# Shaping a nanobody against an IDEAL domain protein

The target is an IDEAL domain-containing protein from Bacillaceae. The site is mostly helical, with a short loop, and mixes hydrophobic side chains with charged ones.

Target sequence: MENNNYFAEMMKSPMPREKEKTVISEFIDSFLSDILYKKEKAALMEKIDRSLDQGDRSAFIALSDELNRLEKTYQAS

The binder is a 124-residue nanobody that reaches the site with its CDR1 and CDR3 loops.

Starting binder: QVQLVESGGGLVQTGDSLRLSCAASGRDLSTYSMGWFRQAPGKERELVAAIKGIDGGTYYADFAKGRFTISRDNAKNMLYLRMSSLKPEDTAVYYCAANVASKIGRDESWYNYWGQGTQVTVSS

A model of the two together, with the target as the first chain:
């Protein structure tokens, strides 16, 4: 991968913590958290569906427990 | 703590119609599959009908095809089973169930949440 540092620095660097508009930072964090939750839920549900197709009861139970924890964590927001 | 509560059971005559309702609470179940099971005295619990959350795809047991209709209202977190042309062999306790999958499970072992059941009795 080309290491075009100015682009990578632009994407990472000045998320200014100390001077920051806390409202903007909190909005971005909430938005990213929602995207991550939806991605994680979709991935878990795909694995759960696969365990149903395979008849793998123990995988279904374990994955269902994982999903339940994810739901509780996100629902608390 | 998902809770499922069935209602609408009762005593009816052969040929009657009946609508069962299931109120879900504690979590939004709109992405998950839900179903109705029944258990007659001395028999194993069997799937009657199931419905997917998002795309609304349905499955019906052979004895239910053409007579029963499953539906859901995601805004109200409700599941329904409309039963028509009821027969004495439909006499059973009917259970609402939900899993945490997009696909329909065909037997009780794939469902994570269960209601208490509602009795349907069909007299001749």

Numbering runs sequentially along each chain and follows no antibody scheme. The structures and binding effects here are a model's plausible guesses, and none is measured. Replacements are always in the binder.

## CDR3 and the region around the target's loop

The first mutant has K to R at position 103 and W to F at position 110. Binder K103 lies against target D49 and D53, with a backbone hydrogen bond to the former and a salt bridge to the latter. Binder W110 rests on target L52, G55, D56, R57 and F60. Predicted affinity is much lower than for the starting design. No reliable pose emerges, so contacts cannot explain why these conservative changes cost so much.

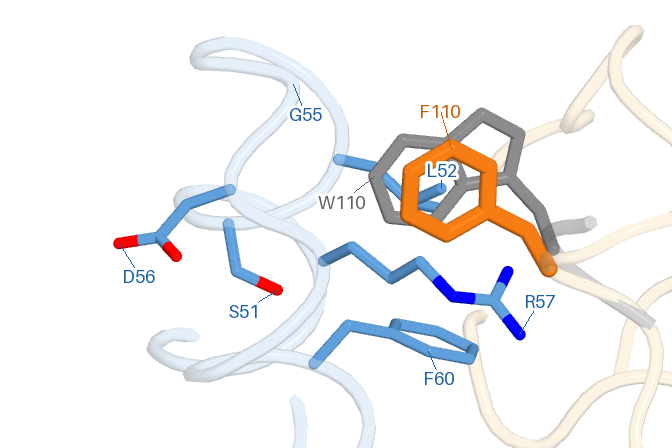
W to F at position 110 near target L52, R57 and F60, with the old side chain gray, the new one orange and target residues blue. Only one of the repeated predictions is pictured each time, with dashes for its possible hydrogen bonds; the text follows the consensus of the predictions, so the two can differ.

Again from the start, a mutant takes I to S at position 54 and N to I at position 99. Binder I54, in CDR2, has no consistent target contact, and N99 only grazes target F60. The calculation favors this pair, which becomes the best design so far.

S54 makes no consistent contact either, but I99 packs against target L52 and F60. Trading a polar amide for a branched hydrocarbon probably suits that greasy patch, though a contribution from position 54 cannot be excluded. In CDR1, R27 now packs on target N68 and trades its packing on E71 for a salt bridge, while Y32 loses touch with target K41.

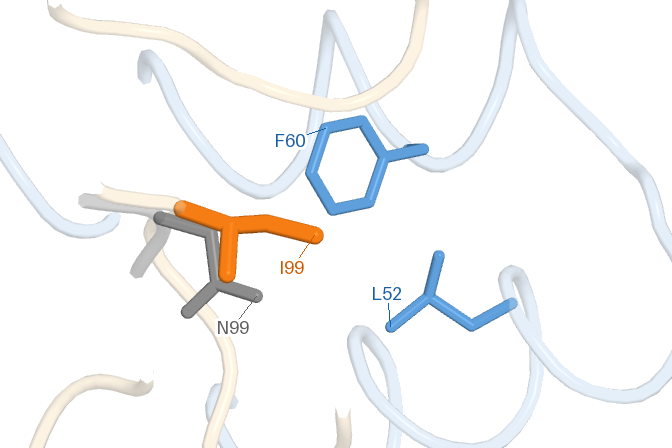
N to I at position 99 beside target L52 and F60.

With S54 and I99 carried forward, K to R at position 103 and W to F at position 110 are tried again. The lysine still meets target D49 and D53, and the tryptophan still spans L52 to F60. The result is a poorer predicted binder than the best design so far.

R103 keeps the D53 salt bridge but loses the backbone bond to D49 and the packing on D53. F110 touches the same residues as tryptophan, perhaps covering them less fully. Binder D107 loses a salt bridge to target R57, S109 now bonds to R57 through backbone, and N112 gains packing on F60. Keeping charge and aromatic character apparently does not preserve the fit.

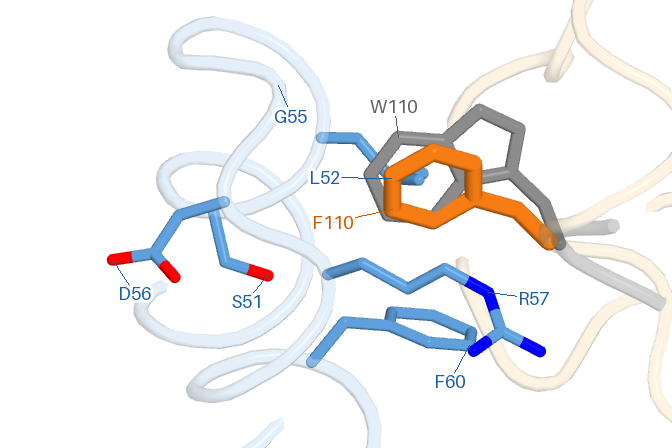
W to F at position 110 among target L52, G55, D56, R57 and F60.

## CDR1 and CDR3 along the helices

Next come Y to F at position 32 and W to A at position 110. Binder Y32 packs on target M45, L67 and E71 and hydrogen bonds to E71, while W110 covers the patch around the target's loop. These replacements are expected to hurt badly. The model finds no convincing placement, and losing both a hydroxyl and a large ring is a plausible cause.

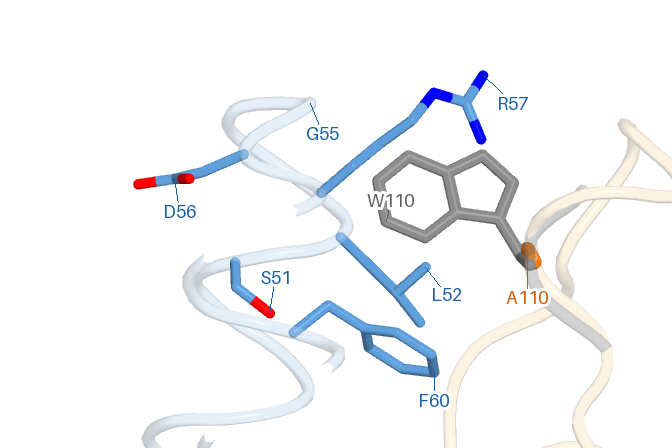
W to A at position 110, overlaid on the earlier pose near target L52, R57 and F60.

Another mutant combines Y to W at position 32 with N to V at position 112. The tyrosine sits against target M45, L67 and E71, and the asparagine just brushes F60 and S64. It is strongly disfavored by the calculation, with no dependable pose. Tryptophan may be too bulky here and unable to reproduce the bond to E71, but the valine could also matter.

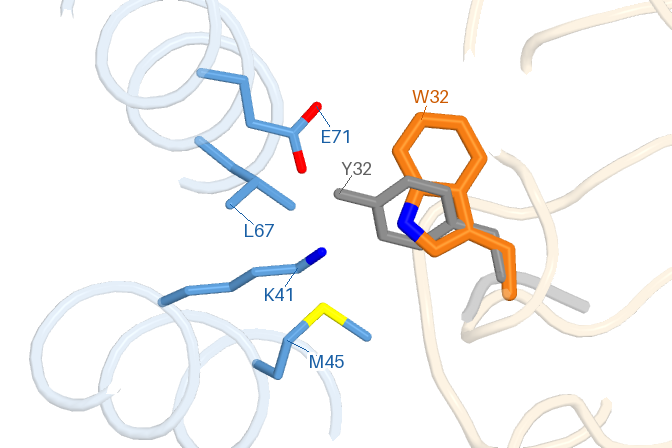
Y to W at position 32 near target K41, M45, L67 and E71.

Now take T to D at position 31 and V to P at position 100. Binder T31 hydrogen bonds to target K41, and V100 lies against target S64. Predicted affinity is higher, and this becomes the best design so far, with S54, I99, D31 and P100 all carried forward.

D31 forms a salt bridge with K41 and packs on K41 and M45, while P100 rests on F60. The acid probably complements the lysine, and proline may stiffen CDR3 while offering a nonpolar ring, but their shares cannot be separated. Binder G26 regains a backbone bond to target Q75. R27 returns to packing on E71, giving up that salt bridge and its packing on N68, and S102 loses a hydrogen bond to D49 while keeping its backbone one.

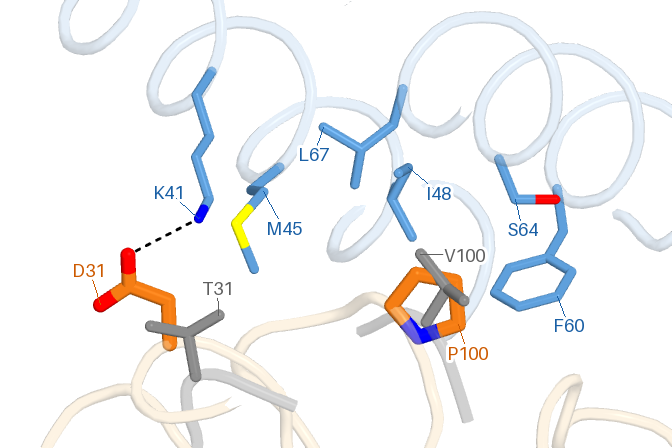
T to D at position 31 and V to P at position 100, with target K41, M45, F60 and S64.

## The acidic patch and its hydrophobic neighbors

The following mutant carries I to L at position 99 and K to E at position 103. Binder I99 contacts target L52 and F60, and K103 engages D49 and D53. This is a far poorer predicted binder, and its position on the target is unresolved. Glutamate would face acidic residues, so repulsion is a likely factor, leaving the effect of leucine unknown.

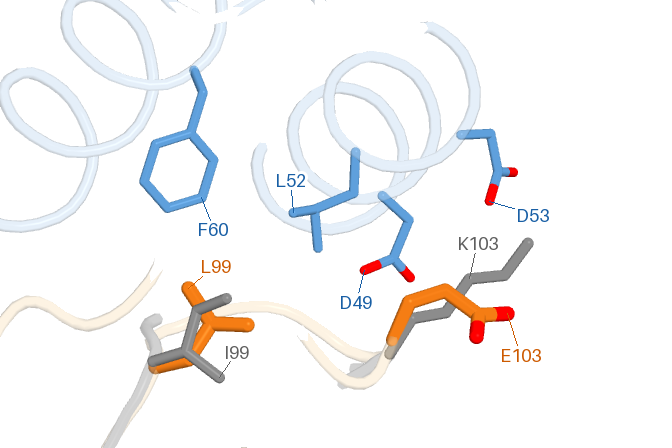
I to L at position 99 and K to E at position 103, overlaid on the earlier pose by target D49, L52, D53 and F60.

D to A at position 31 is then paired with K to D at position 103. The original residues form salt bridges to target K41 and D53, respectively. Predicted affinity is sharply lower. A31 now touches target F60, D103 pairs with target K72, and binder G26 loses its bond to Q75. Such different partners suggest that the nanobody docks another way once its charges stop matching the site.

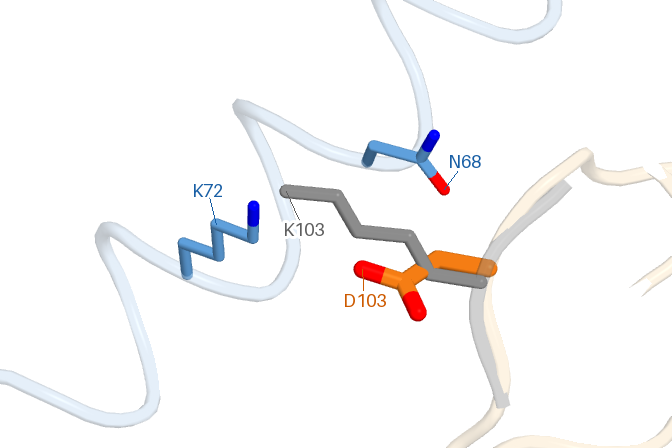
K to D at position 103 near target N68 and K72, with the old binder overlaid on the new pose.

Consider S to F at position 102 with W to F at position 110. Binder S102 makes a backbone hydrogen bond to target D49, and W110 lies on L52, G55, R57 and F60. The calculation heavily disfavors the pair and settles on no trustworthy pose. A ring at 102 might crowd the helix while the smaller ring at 110 covers less surface.

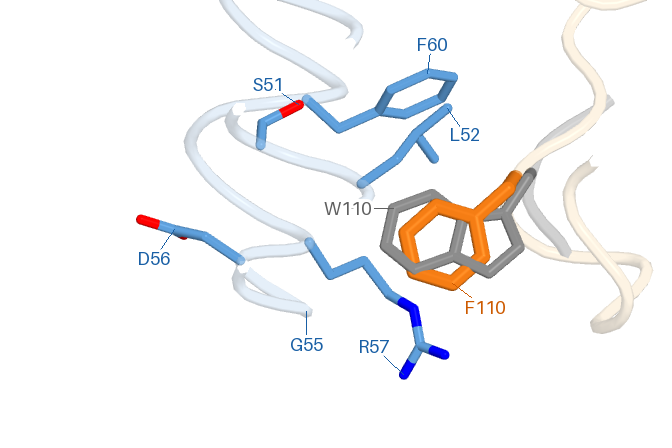
W to F at position 110 with target L52, G55, R57 and F60.

A further mutant has K to R at position 103, where lysine meets target D49 and D53, and W to M at position 110, where tryptophan covers L52, G55, R57 and F60. The combination is expected to hurt a great deal. Its pose is uncertain, but flexible methionine may be a poor stand-in for a broad, rigid ring.

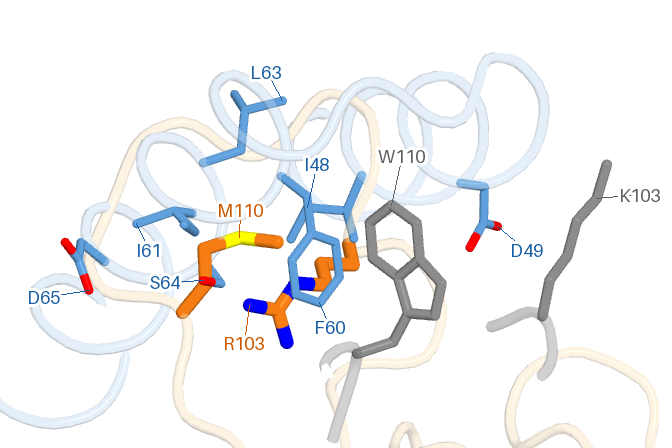
K to R at position 103 and W to M at position 110, overlaid on the earlier pose with target D49, F60 and S64.

S to H at position 102 comes with K to M at position 103. Both original residues make backbone bonds to target D49, and the lysine also pairs with D53. Predicted affinity is far lower, and no clear pose forms. Methionine has roughly lysine's reach but cannot make the salt bridge, and histidine may add unwelcome bulk.

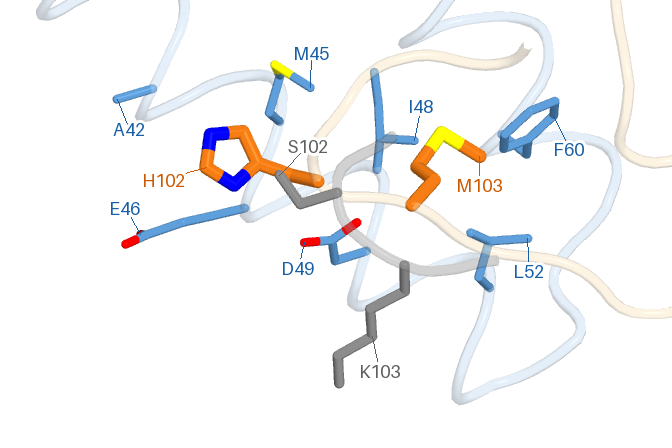
S to H at position 102 and K to M at position 103, overlaid on the earlier pose near target M45, D49 and L52.

## The aromatic contacts and the middle of CDR3

This mutant has Y to V at position 32 and S to A at position 102. Binder Y32 packs on target M45 and L67 and bonds to E71, while S102 bonds through its backbone to D49. It is a much poorer predicted binder.

A102 keeps the backbone bond, but V32 reaches only M45, and binder D31 no longer packs on target K41. The missing tyrosine is the likelier cause, since valine can neither stretch to L67 nor offer E71 a hydroxyl.

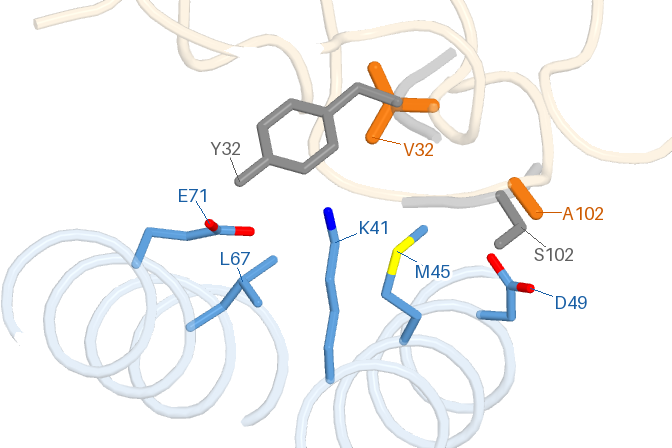
Y to V at position 32 and S to A at position 102, with target M45, D49, L67 and E71.

Next, S to H at position 102 joins W to F at position 110, changing a residue bonded to target D49 and the ring lying on L52, G55, R57 and F60. The mutant is strongly disfavored by the calculation. Yet H102 keeps the backbone bond and adds contact with M45, and F110 retains the tryptophan's partners and adds D56. These contacts do not explain the loss.

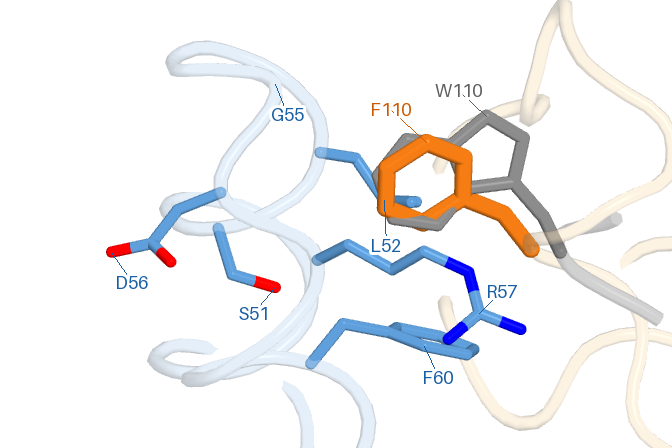
W to F at position 110 beside target L52, G55, D56, R57 and F60.

Another pairing is A to I at position 101 and W to H at position 110. Binder A101 lightly touches target M45, I48, D49 and L52, and W110 occupies its usual patch by the loop. Predicted affinity is much lower, with no reliable docking. There may be little room for isoleucine, and histidine is smaller and more polar than tryptophan.

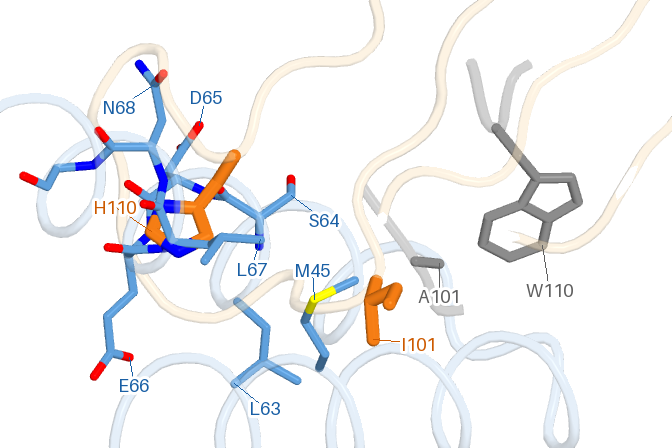
A to I at position 101 and W to H at position 110, overlaid on the earlier pose with target M45, S64 and L67.

## CDR1 and CDR3 contacts across the site

Here the replacements are G to S at position 26 and D to I at position 31. Binder G26 makes a backbone bond to target Q75, and D31 packs on M45 and pairs with K41. Together they are expected to hurt severely. The model cannot place the nanobody with confidence, perhaps because the salt bridge is gone or the loop needs glycine's flexibility.

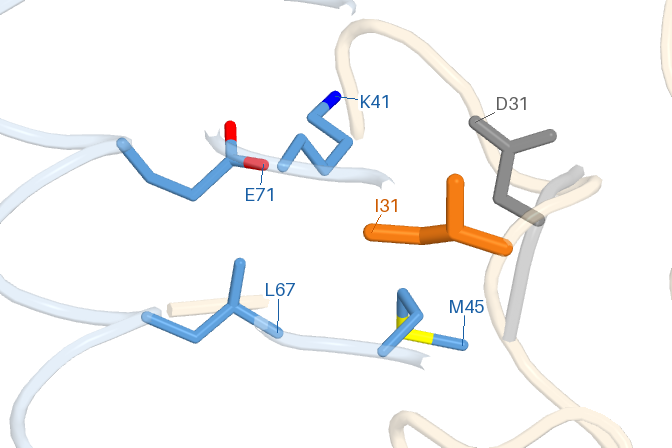
D to I at position 31 near target K41, M45, L67 and E71.

I to P at position 99 and W to E at position 110 alter residues that both pack on target L52 and F60. The result is a far poorer predicted binder with no credible pose. Glutamate would put a charge against hydrophobic surface, and a proline next to P100 could distort CDR3.

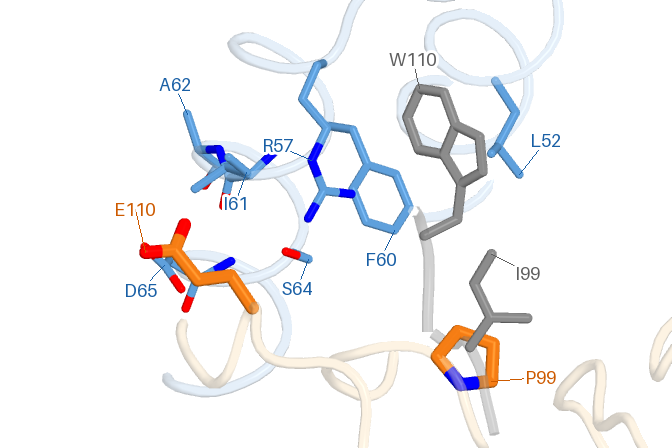
I to P at position 99 and W to E at position 110, overlaid on the earlier pose by target L52, R57 and F60.

Then there is R to N at position 27 with N to P at position 112. Binder R27 hydrogen bonds to target N68 and packs on E71, while N112 skims F60 and S64. The calculation disfavors this mutant.

N27 still touches E71 but bonds to Q75 in place of N68. P112 only grazes F60, and binder P100 loses its packing there. The loss may reflect the missing positive charge near E71, a shift in CDR3, or both.

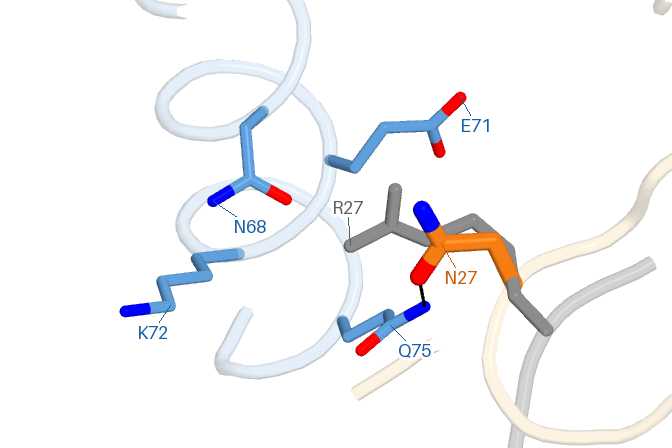
R to N at position 27 with target N68, E71, K72 and Q75.

R to L at position 27 is combined with K to Y at position 103. The arginine contacts target N68 and E71, and the lysine contacts D49 and D53. Predicted affinity is far lower, and the pose is undetermined. Each replacement removes a positive charge next to acidic target residues, which probably contributes.

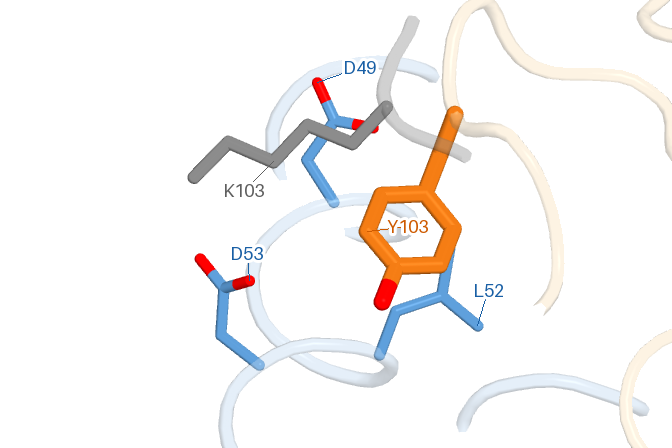
K to Y at position 103 beside target D49, L52 and D53.

## The whole interface

The best design overall has T to D at position 31, I to S at position 54, N to I at position 99 and V to P at position 100. It is a far better predicted binder than the start, though confidence in its modelled interface is only moderate.

Final binder: QVQLVESGGGLVQTGDSLRLSCAASGRDLSDYSMGWFRQAPGKERELVAAIKGSDGGTYYADFAKGRFTISRDNAKNMLYLRMSSLKPEDTAVYYCAAIPASKIGRDESWYNYWGQGTQVTVSS

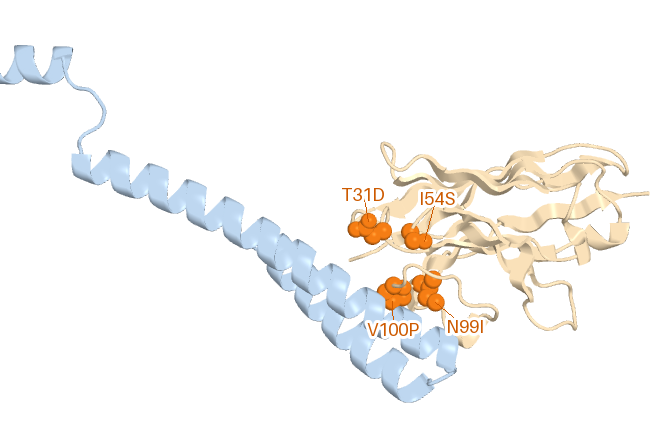
The final complex, with the target pale blue, the binder pale orange and side chains that differ from the start as orange spheres.

Every mutant changes two positions, so preferences for single residues remain inferences. The predictions favor hydrophobic cover for target L52 and F60, supplied by binder I99, P100 and the broad ring of W110. Around that patch they favor matched charges, with an acid at binder position 31 for target K41 and lysine at 103 for target D49 and D53. Binder Y32 offers a ring to target M45 and L67 and a hydroxyl to E71, while G26 and R27 reach target Q75, N68 and E71.

The calculation disfavors every mutant that replaces W110, K103 or Y32, even conservatively, and every one that adds bulk at 101 or 102. Following these predictions, keep those three side chains, leave A101 and S102 small, and above all avoid putting an acid opposite target D49 and D53.